# Mutations in a minibinder against a Nocardia DUF4254 protein

The target is a DUF4254 domain-containing protein from Nocardia: MPTERHTPILARSSQMTAAARQDVSLSGPDSRLPRIPDWHELCAAFRGVTGHNPADHLITRWAQALAHLHRTRRVIPERAAEVDRRRDDVVALIDNWVSTHIQPRCGTERMGPAVDALAAAYVDAELTLAAAEHASEPAVHEAWIHVSALAVGWADLITEVVDGQPPPPRPTGRATPKHP

The starting design is a helical minibinder of 66 residues: SEEAFFEFIAAFIDFLEIMADYLDSQGDPESREESRRLREFLEKLKSLYDSRDAKGMLKVIREFYA

Folding the sequences together gives this model.
């Protein structure tokens, strides 16, 4: 007899995976492949607007969790080691989801780290704005510019992973030639 | 690429709107003036975005941050 026993934490992940596969079957006409949330949806999750509902996309829920972890790291620095282990786990879950449902064709599988970096930058921009004496401070604007650049990077990464295009050299943040 | 530039501007607009909403919530006159200035900039930028006018957007951005 097959052991359909749900495992510890992953039993819920297995159920969410089944829901995610069903969600993929309902993907729009522009995608013949499973849907990956765009940066609009990820950022809504960072704000806490989405990502709490069991029916939300797993990556969207994991993005919400990453933003929460980054806020915890900033508010309670003594928990940094615990937070970093949890972030590593979430990053691995994202990468595993992409590997399982998309089978990326490129030489890089950096989806999980990209979501984590975007969450970190978003939280940094939020907290920088909240801490600033004046919103016109250059650091505030620079932080949101950085979030914008990472959001475009996420869109490019989706294109590489879904369309199978070869990635450009990965200089960790090089390749923003068009914007000031 | 031009497509990447427009996607960057779309993201930037969304995040600056969040910033403007935050400034409005602060209640002091300086924050309200900064929000007003920012929203005036965003209105121009959105109009140029809708008309696909990349040169106009670069000009408006340079003027705003001058």
């Amino acid at each position: 007899m097959p052991t359909e026993r749900h495992t510890p934490i992953l039993a819920r992940s297995s159920q969410m995976t089944a829901a995610a596969r069903q969600d993929v079957s309902l993907s729009g006409p522009d995608s013949r492949l499973p849907r990956i949330p765009d940066w609009h949806e990820l950022c809504a999750a960072f704000r806490g607007v989405t990502g709490h509902n069991p029916a939300d996309h797993l990556i969207t829920r994991w993005a919400q969790a990453l933003a929460h972890l980054h806020r915890t790291r900033r508010v309670i620095p003594e928990r940094a080691a615990e937070v970093d282990r949890r972030r590593d786990d979430v990053v691995a879950l994202i990468d595993n989801w992409v590997s399982t449902h998309i089978q990326p064709r490129c030489g890089t599988e950096r989806m999980g780290p990209a979501v984590d970096a975007l969450a970190a930058a978003y939280v940094d921009a939020e907290l920088t704005l909240a801490a600033a004496e004046h919103a016109s401070e250059p650091a505030v604007h620079e932080a949101w510019i950085h979030v914008s650049a990472l959001a475009v990077g996420w869109a490019d990464l989706i294109t590489e992973v879904v369309d199978g295009q070869p990635p450009p050299p990965r200089p960790t943040g090089r390749a923003t030639p068009k914007h000031p | 690429s031009e497509e990447a530039f427009f996607e960057f501007i779309a993201a930037f607009i969304d995040f600056l709107e969040i910033m403007a909403d935050y400034l409005d919530s602060q209640g002091d006159p300086e924050s309200r003036e900064e929000s007003r200035r920012l929203r005036e900039f965003l209105e121009k930028l959105k109009s140029l975005y809708d008309s696909r006018d990349a040169k106009g957007m670069l000009k408006v951005i340079r003027e705003f941050y001058a």

The site is mostly helical and largely nonpolar. Target residues W39, Y122 and W144 supply aromatic surface, and L129, I145, V147 and V152 supply aliphatic surface, with the small S148 among them. H40, R47, H141, D156 and a loop from E133 to E137 add polar groups. The binder lays helix 1 across the site, while helix 2 meets the loop and helix 3 reaches target H141.

All structures and binding outcomes here are computed predictions, not measurements. Each mutant is compared with the parent sequence, meaning the best design up to that point.

## F12A

Of the parent sequence and the F12A mutant, the parent is predicted to bind better. F12, on binder helix 1, rests against target I145. Alanine removes the ring, and the mutant cannot be placed on the target with confidence, which suggests that this nonpolar contact helps seat the helix.

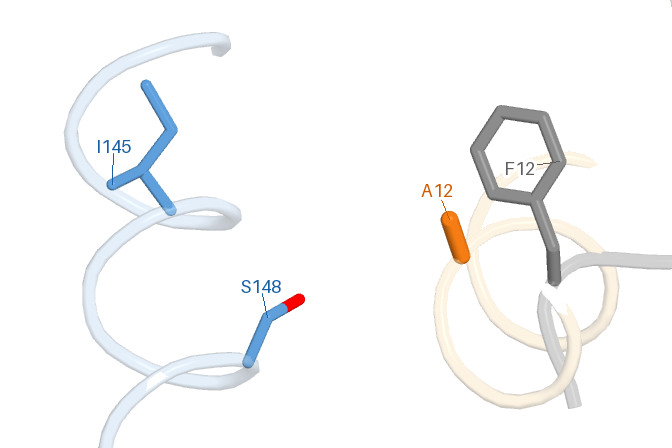
F12A beside target I145 and S148, with the old side chain in gray, the new one in orange and target residues in blue. These views use one predicted model apiece and draw its polar contacts as dashes; the text goes by what most predictions agree on, which may be fewer bonds.

## F12Q

The F12Q mutant is dropped, as it is expected to bind less well. Glutamine retains more bulk than alanine but offers a polar amide where the ring met target I145, and again no reliable pose emerges. The position appears to need a side chain that is both large and nonpolar.

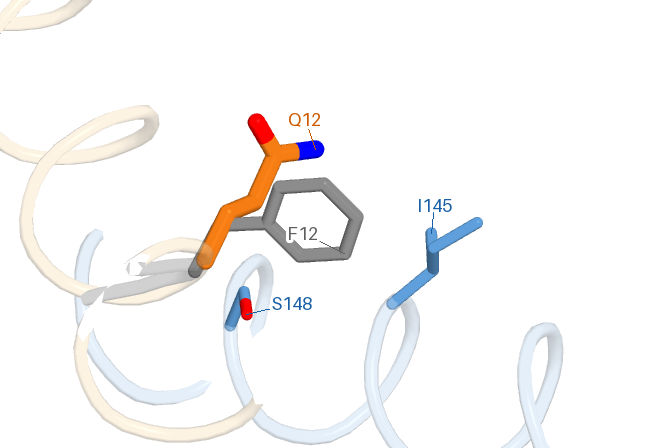
F12Q laid onto the parent's pose, with target I145 and S148.

## Y22V+E30Y

With Y22V+E30Y, predicted binding goes down. In the parent, Y22 on helix 1 lies against target L129, and E30 on helix 2 hydrogen-bonds to target H134. Valine has less reach than tyrosine, and replacing E30 removes a charged acceptor. Either could be responsible, and the mutant's placement is too uncertain to show new contacts.

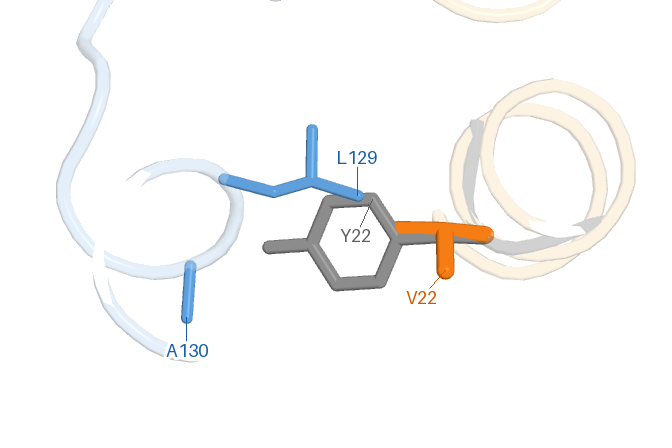
Y22V laid onto the parent's pose, with target L129 and A130.

## A4M+F8W

Where A4M+F8W is made, modelled affinity slips. On binder helix 1, A4 only grazes target V152, while F8 covers target I145, S148 and A149. Both replacements are larger and may crowd the facing helix, although the mutant yields no dependable complex in which to check this.

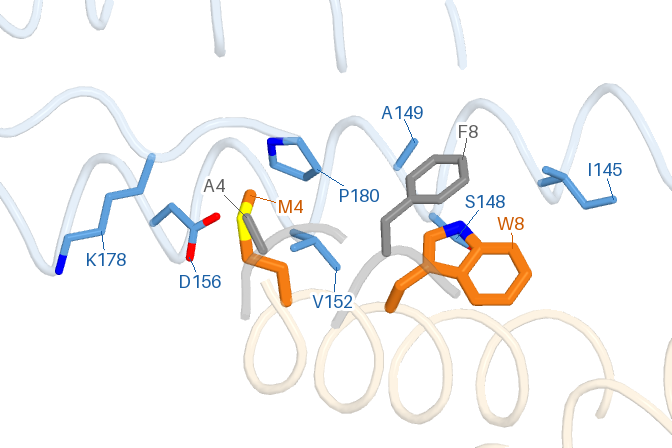
A4M+F8W near target I145, S148, A149, V152 and D156.

## F5Y+E7R

F5Y+E7R is a large gain for predicted binding and becomes the parent sequence. Both positions lie on binder helix 1. Residue 5 has no lasting target contact before or after. Residue 7 exchanges glutamate's packing against target V152 for an arginine salt bridge to target D156.

The binder also shifts, bringing its F12 against target W144 and breaking the hydrogen bond from its Y65 to target H141. Replacing a negative charge with a positive one near an aspartate is the likeliest source of the gain, though this mutant does not separate the two mutations.

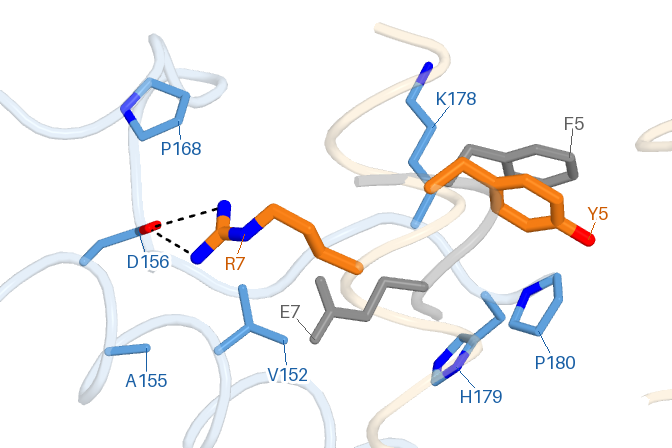
F5Y+E7R with target residues including V152, A155 and D156.

## E34M

Between the new parent and its E34M mutant, the prediction favors the parent. E34, on binder helix 2, now leans on target H134 and hydrogen-bonds to it and to the backbone of target A135. In a shifted pose, methionine still touches both residues but forms neither bond. The loop seems to reward a polar partner more than plain nonpolar contact.

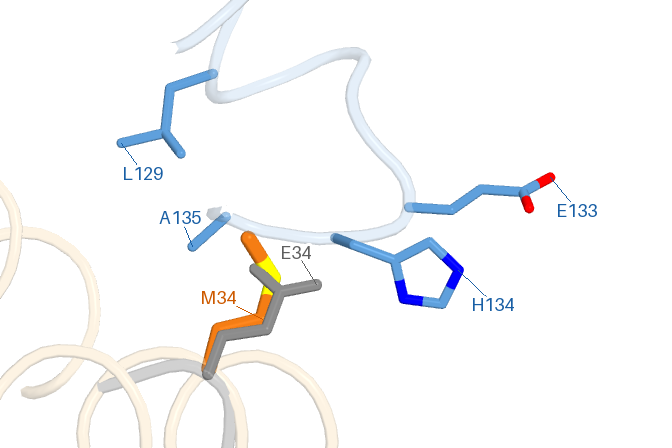
E34M near target E133, H134 and A135, with the parent laid onto the mutant's pose.

## M19F+D21V

The M19F+D21V mutant is discarded, with far weaker predicted binding. On binder helix 1, M19 fits among target L129, V140 and W144, whereas D21 makes no persistent contact. The mutant has no well-defined pose. A rigid ring may fit poorly where a flexible chain lay, or the β-branched valine may destabilize the helix; the effects cannot be told apart.

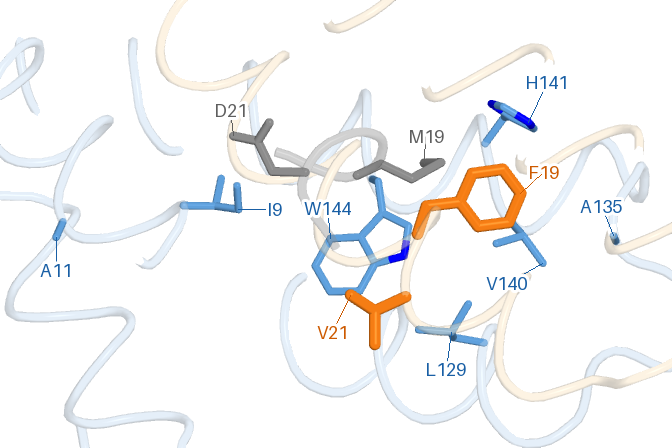
M19F+D21V with target residues including L129, V140, H141 and W144.

## A11V

With A11V, computed binding rises sharply, and the mutation is carried forward. Alanine at this helix 1 position touches target W39 and S148. Valine keeps both and also reaches target V152, while the pose adjusts and binder M19 leaves target V140. The added methyl groups probably fill space that alanine leaves open, enough to outweigh valine's lower helix propensity.

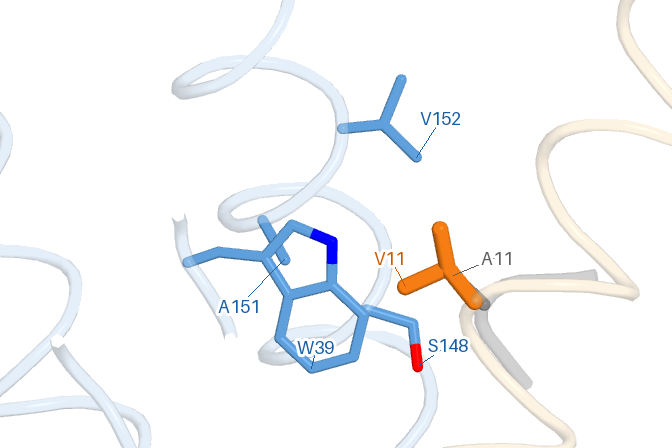
A11V among target W39, S148, A151 and V152.

## R7L

When R7L is introduced, predicted affinity falls steeply. Leucine cannot reproduce the salt bridge from binder R7 to target D156, and the mutant's position on the target becomes uncertain. This single mutation shows that the arginine matters in the model, most plausibly through its charge and reach.

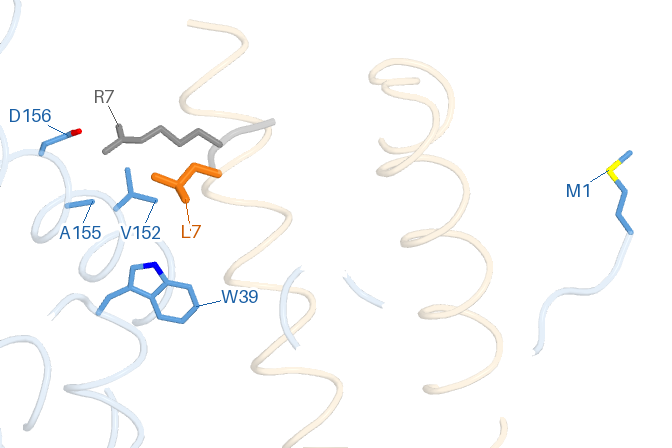
R7L near target W39, V152, A155 and D156.

## F8W+D14N

F8W+D14N is a large loss for modelled binding. At binder position 8, tryptophan retains target I145 and S148 but trades A149 for V152. Further along helix 1, N14 stays against target W39 but lacks the hydrogen bond that D14 makes to target H40. The binder moves, and its F12 loses target I145. Both mutants containing F8W fare worse, which hints that the larger ring is unwelcome, but neither tests it alone.

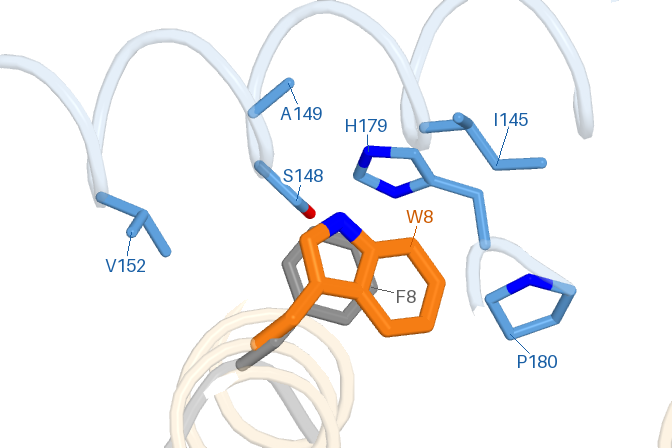
F8W beside target I145, S148, A149 and V152.

## E17Y+D50Y

Neither the parent nor the E17Y+D50Y mutant is predicted to be clearly the better binder, so the parent stays. E17 on helix 1 and D50 on helix 2 have no stable target partners. The tyrosines reach the target's N-terminal segment, Y17 meeting H6 and Y50 meeting I9.

As the pose shifts, binder A10 gains target I9 and L10, and binder I13 gains target I9. Meanwhile binder F15 loses target S148 and A151, and binder Y22 loses target A130. Losses at the main site may offset the new peripheral packing.

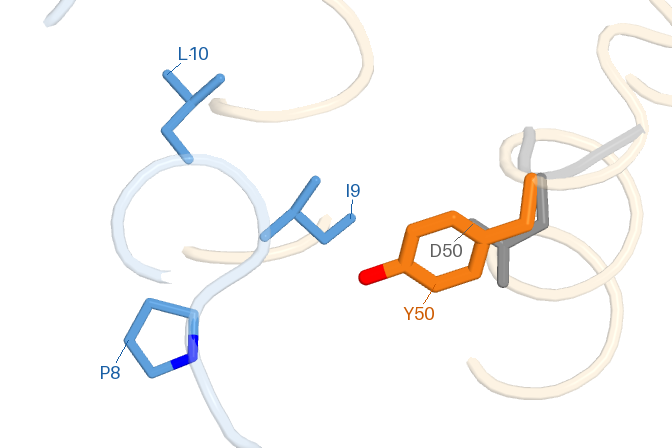
D50Y beside target P8, I9 and L10.

## E3I

The E3I mutant brings no appreciable predicted gain or loss and is not retained. Neither side chain engages the target steadily from this position at the start of helix 1, which may explain the tolerance. A change of pose brings binder I18 against target W144 without evident benefit.

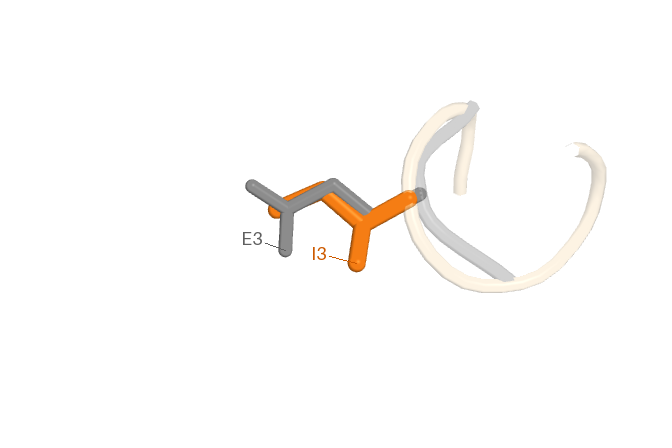
E3I with the parent laid onto the mutant's pose and no target residue close enough to draw.

## R7E+D50Y

With R7E+D50Y, expected binding drops a long way. The salt bridge from binder R7 gives way to a glutamate close to the like-charged target D156. Binder Y50 again finds target I9, and in the altered pose binder M19 regains target V140. Since D50Y is tolerated alongside E17Y, and R7L alone is costly, the charge reversal is the probable cause.

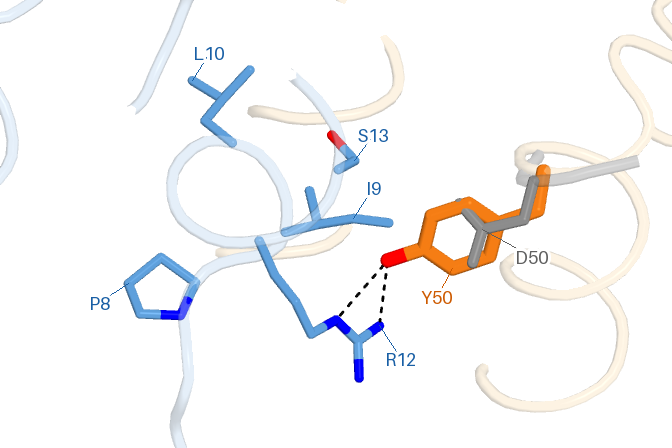
D50Y in the R7E+D50Y mutant, with target P8, I9, L10, R12 and S13.

## F12A on the F5Y+E7R+A11V parent

Where F12A is made in this parent, computed affinity declines. Binder F12 now spans target H141, W144, I145 and S148, while alanine merely brushes S148. The binder resettles, with its L16 on target W144 and its F64 on target A135, but these contacts apparently cannot replace the ring.

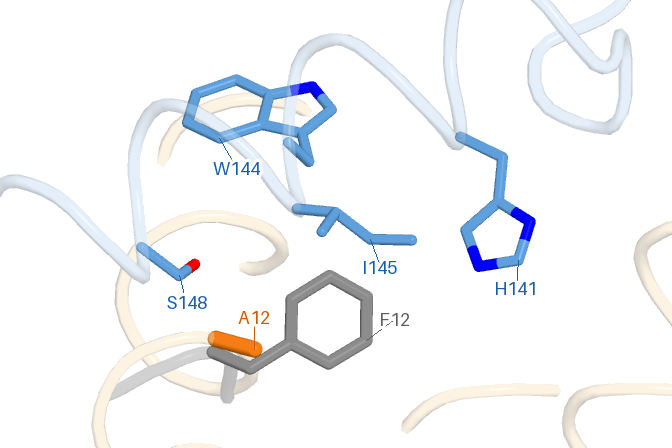
F12A facing target H141, W144, I145 and S148.

## F64K

F64K is a heavy loss for predicted binding. F64, on binder helix 3, sits against target S136, whereas lysine finds no steady partner. The pose changes and binder Y65 also leaves S136, although binder M19 and L23 pick up target V140 and A135, respectively. The lost contacts seem modest for so large an effect. The ring may also help position helix 3 within the binder.

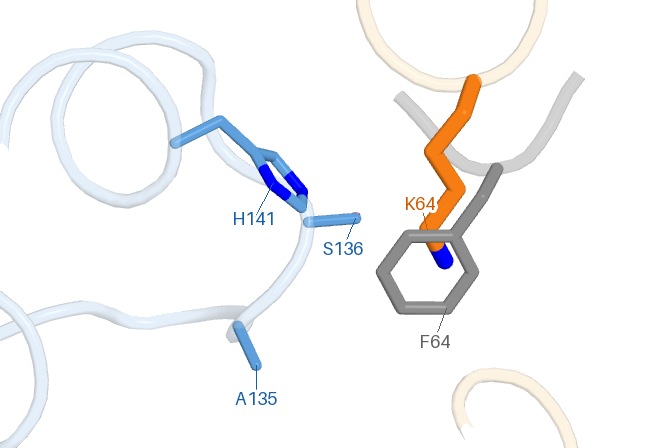
F64K near target A135, S136 and H141.

## M19Q

Of the parent and the M19Q mutant, the mutant is predicted to bind better, and it is kept. Glutamine at this helix 1 position lies against target L129 and W144, just as methionine does, so the contacts do not explain the gain. It may preserve the fit of a flexible chain while its amide better suits a partly exposed spot.

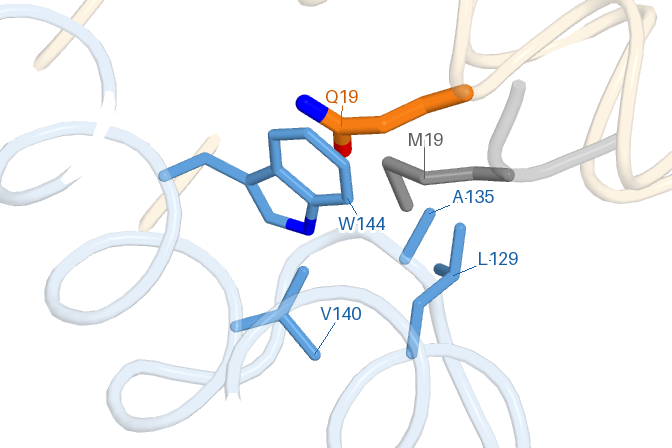
M19Q with target L129, A135, V140 and W144.

## The final design

The best design overall carries F5Y+E7R+A11V+M19Q. It is predicted to bind far better than the starting design, and its interface is modelled with confidence.

Its sequence is: SEEAYFRFIAVFIDFLEIQADYLDSQGDPESREESRRLREFLEKLKSLYDSRDAKGMLKVIREFYA

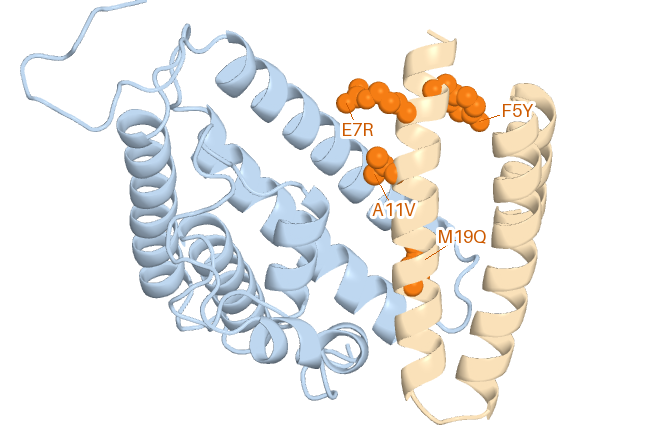
The final complex, with the target in pale blue, the binder in pale orange and side chains that differ from the start as orange spheres.

## What this target wants from a binder

The predictions favor a helix with a closely fitted nonpolar face. Binder F8 and F12 cover the region around target I145 and S148, and valine serves better than alanine at position 11, between target W39, S148 and V152. Binder F15 lies among target W39, Y122, W144 and their neighbors, though no mutant tests it. At position 19, glutamine is preferred to methionine against target L129 and W144.

Around this face, the predictions favor arginine at binder position 7 opposite target D156, glutamate at 34 for hydrogen bonds to target H134 and A135, and phenylalanine at 64 beside target S136. Binder D14, bonded to target H40, and Y22, against target L129 and A130, seem worth retaining, although, like F8, they are changed only in double mutants.

The changes to avoid are a small or polar residue at binder position 12, loss of the positive charge at 7, a nonpolar replacement at 34 and lysine at 64. Bulkier side chains at 8 and 19 are suspect on less direct evidence, and added packing on the target's N-terminal segment shows no net predicted benefit.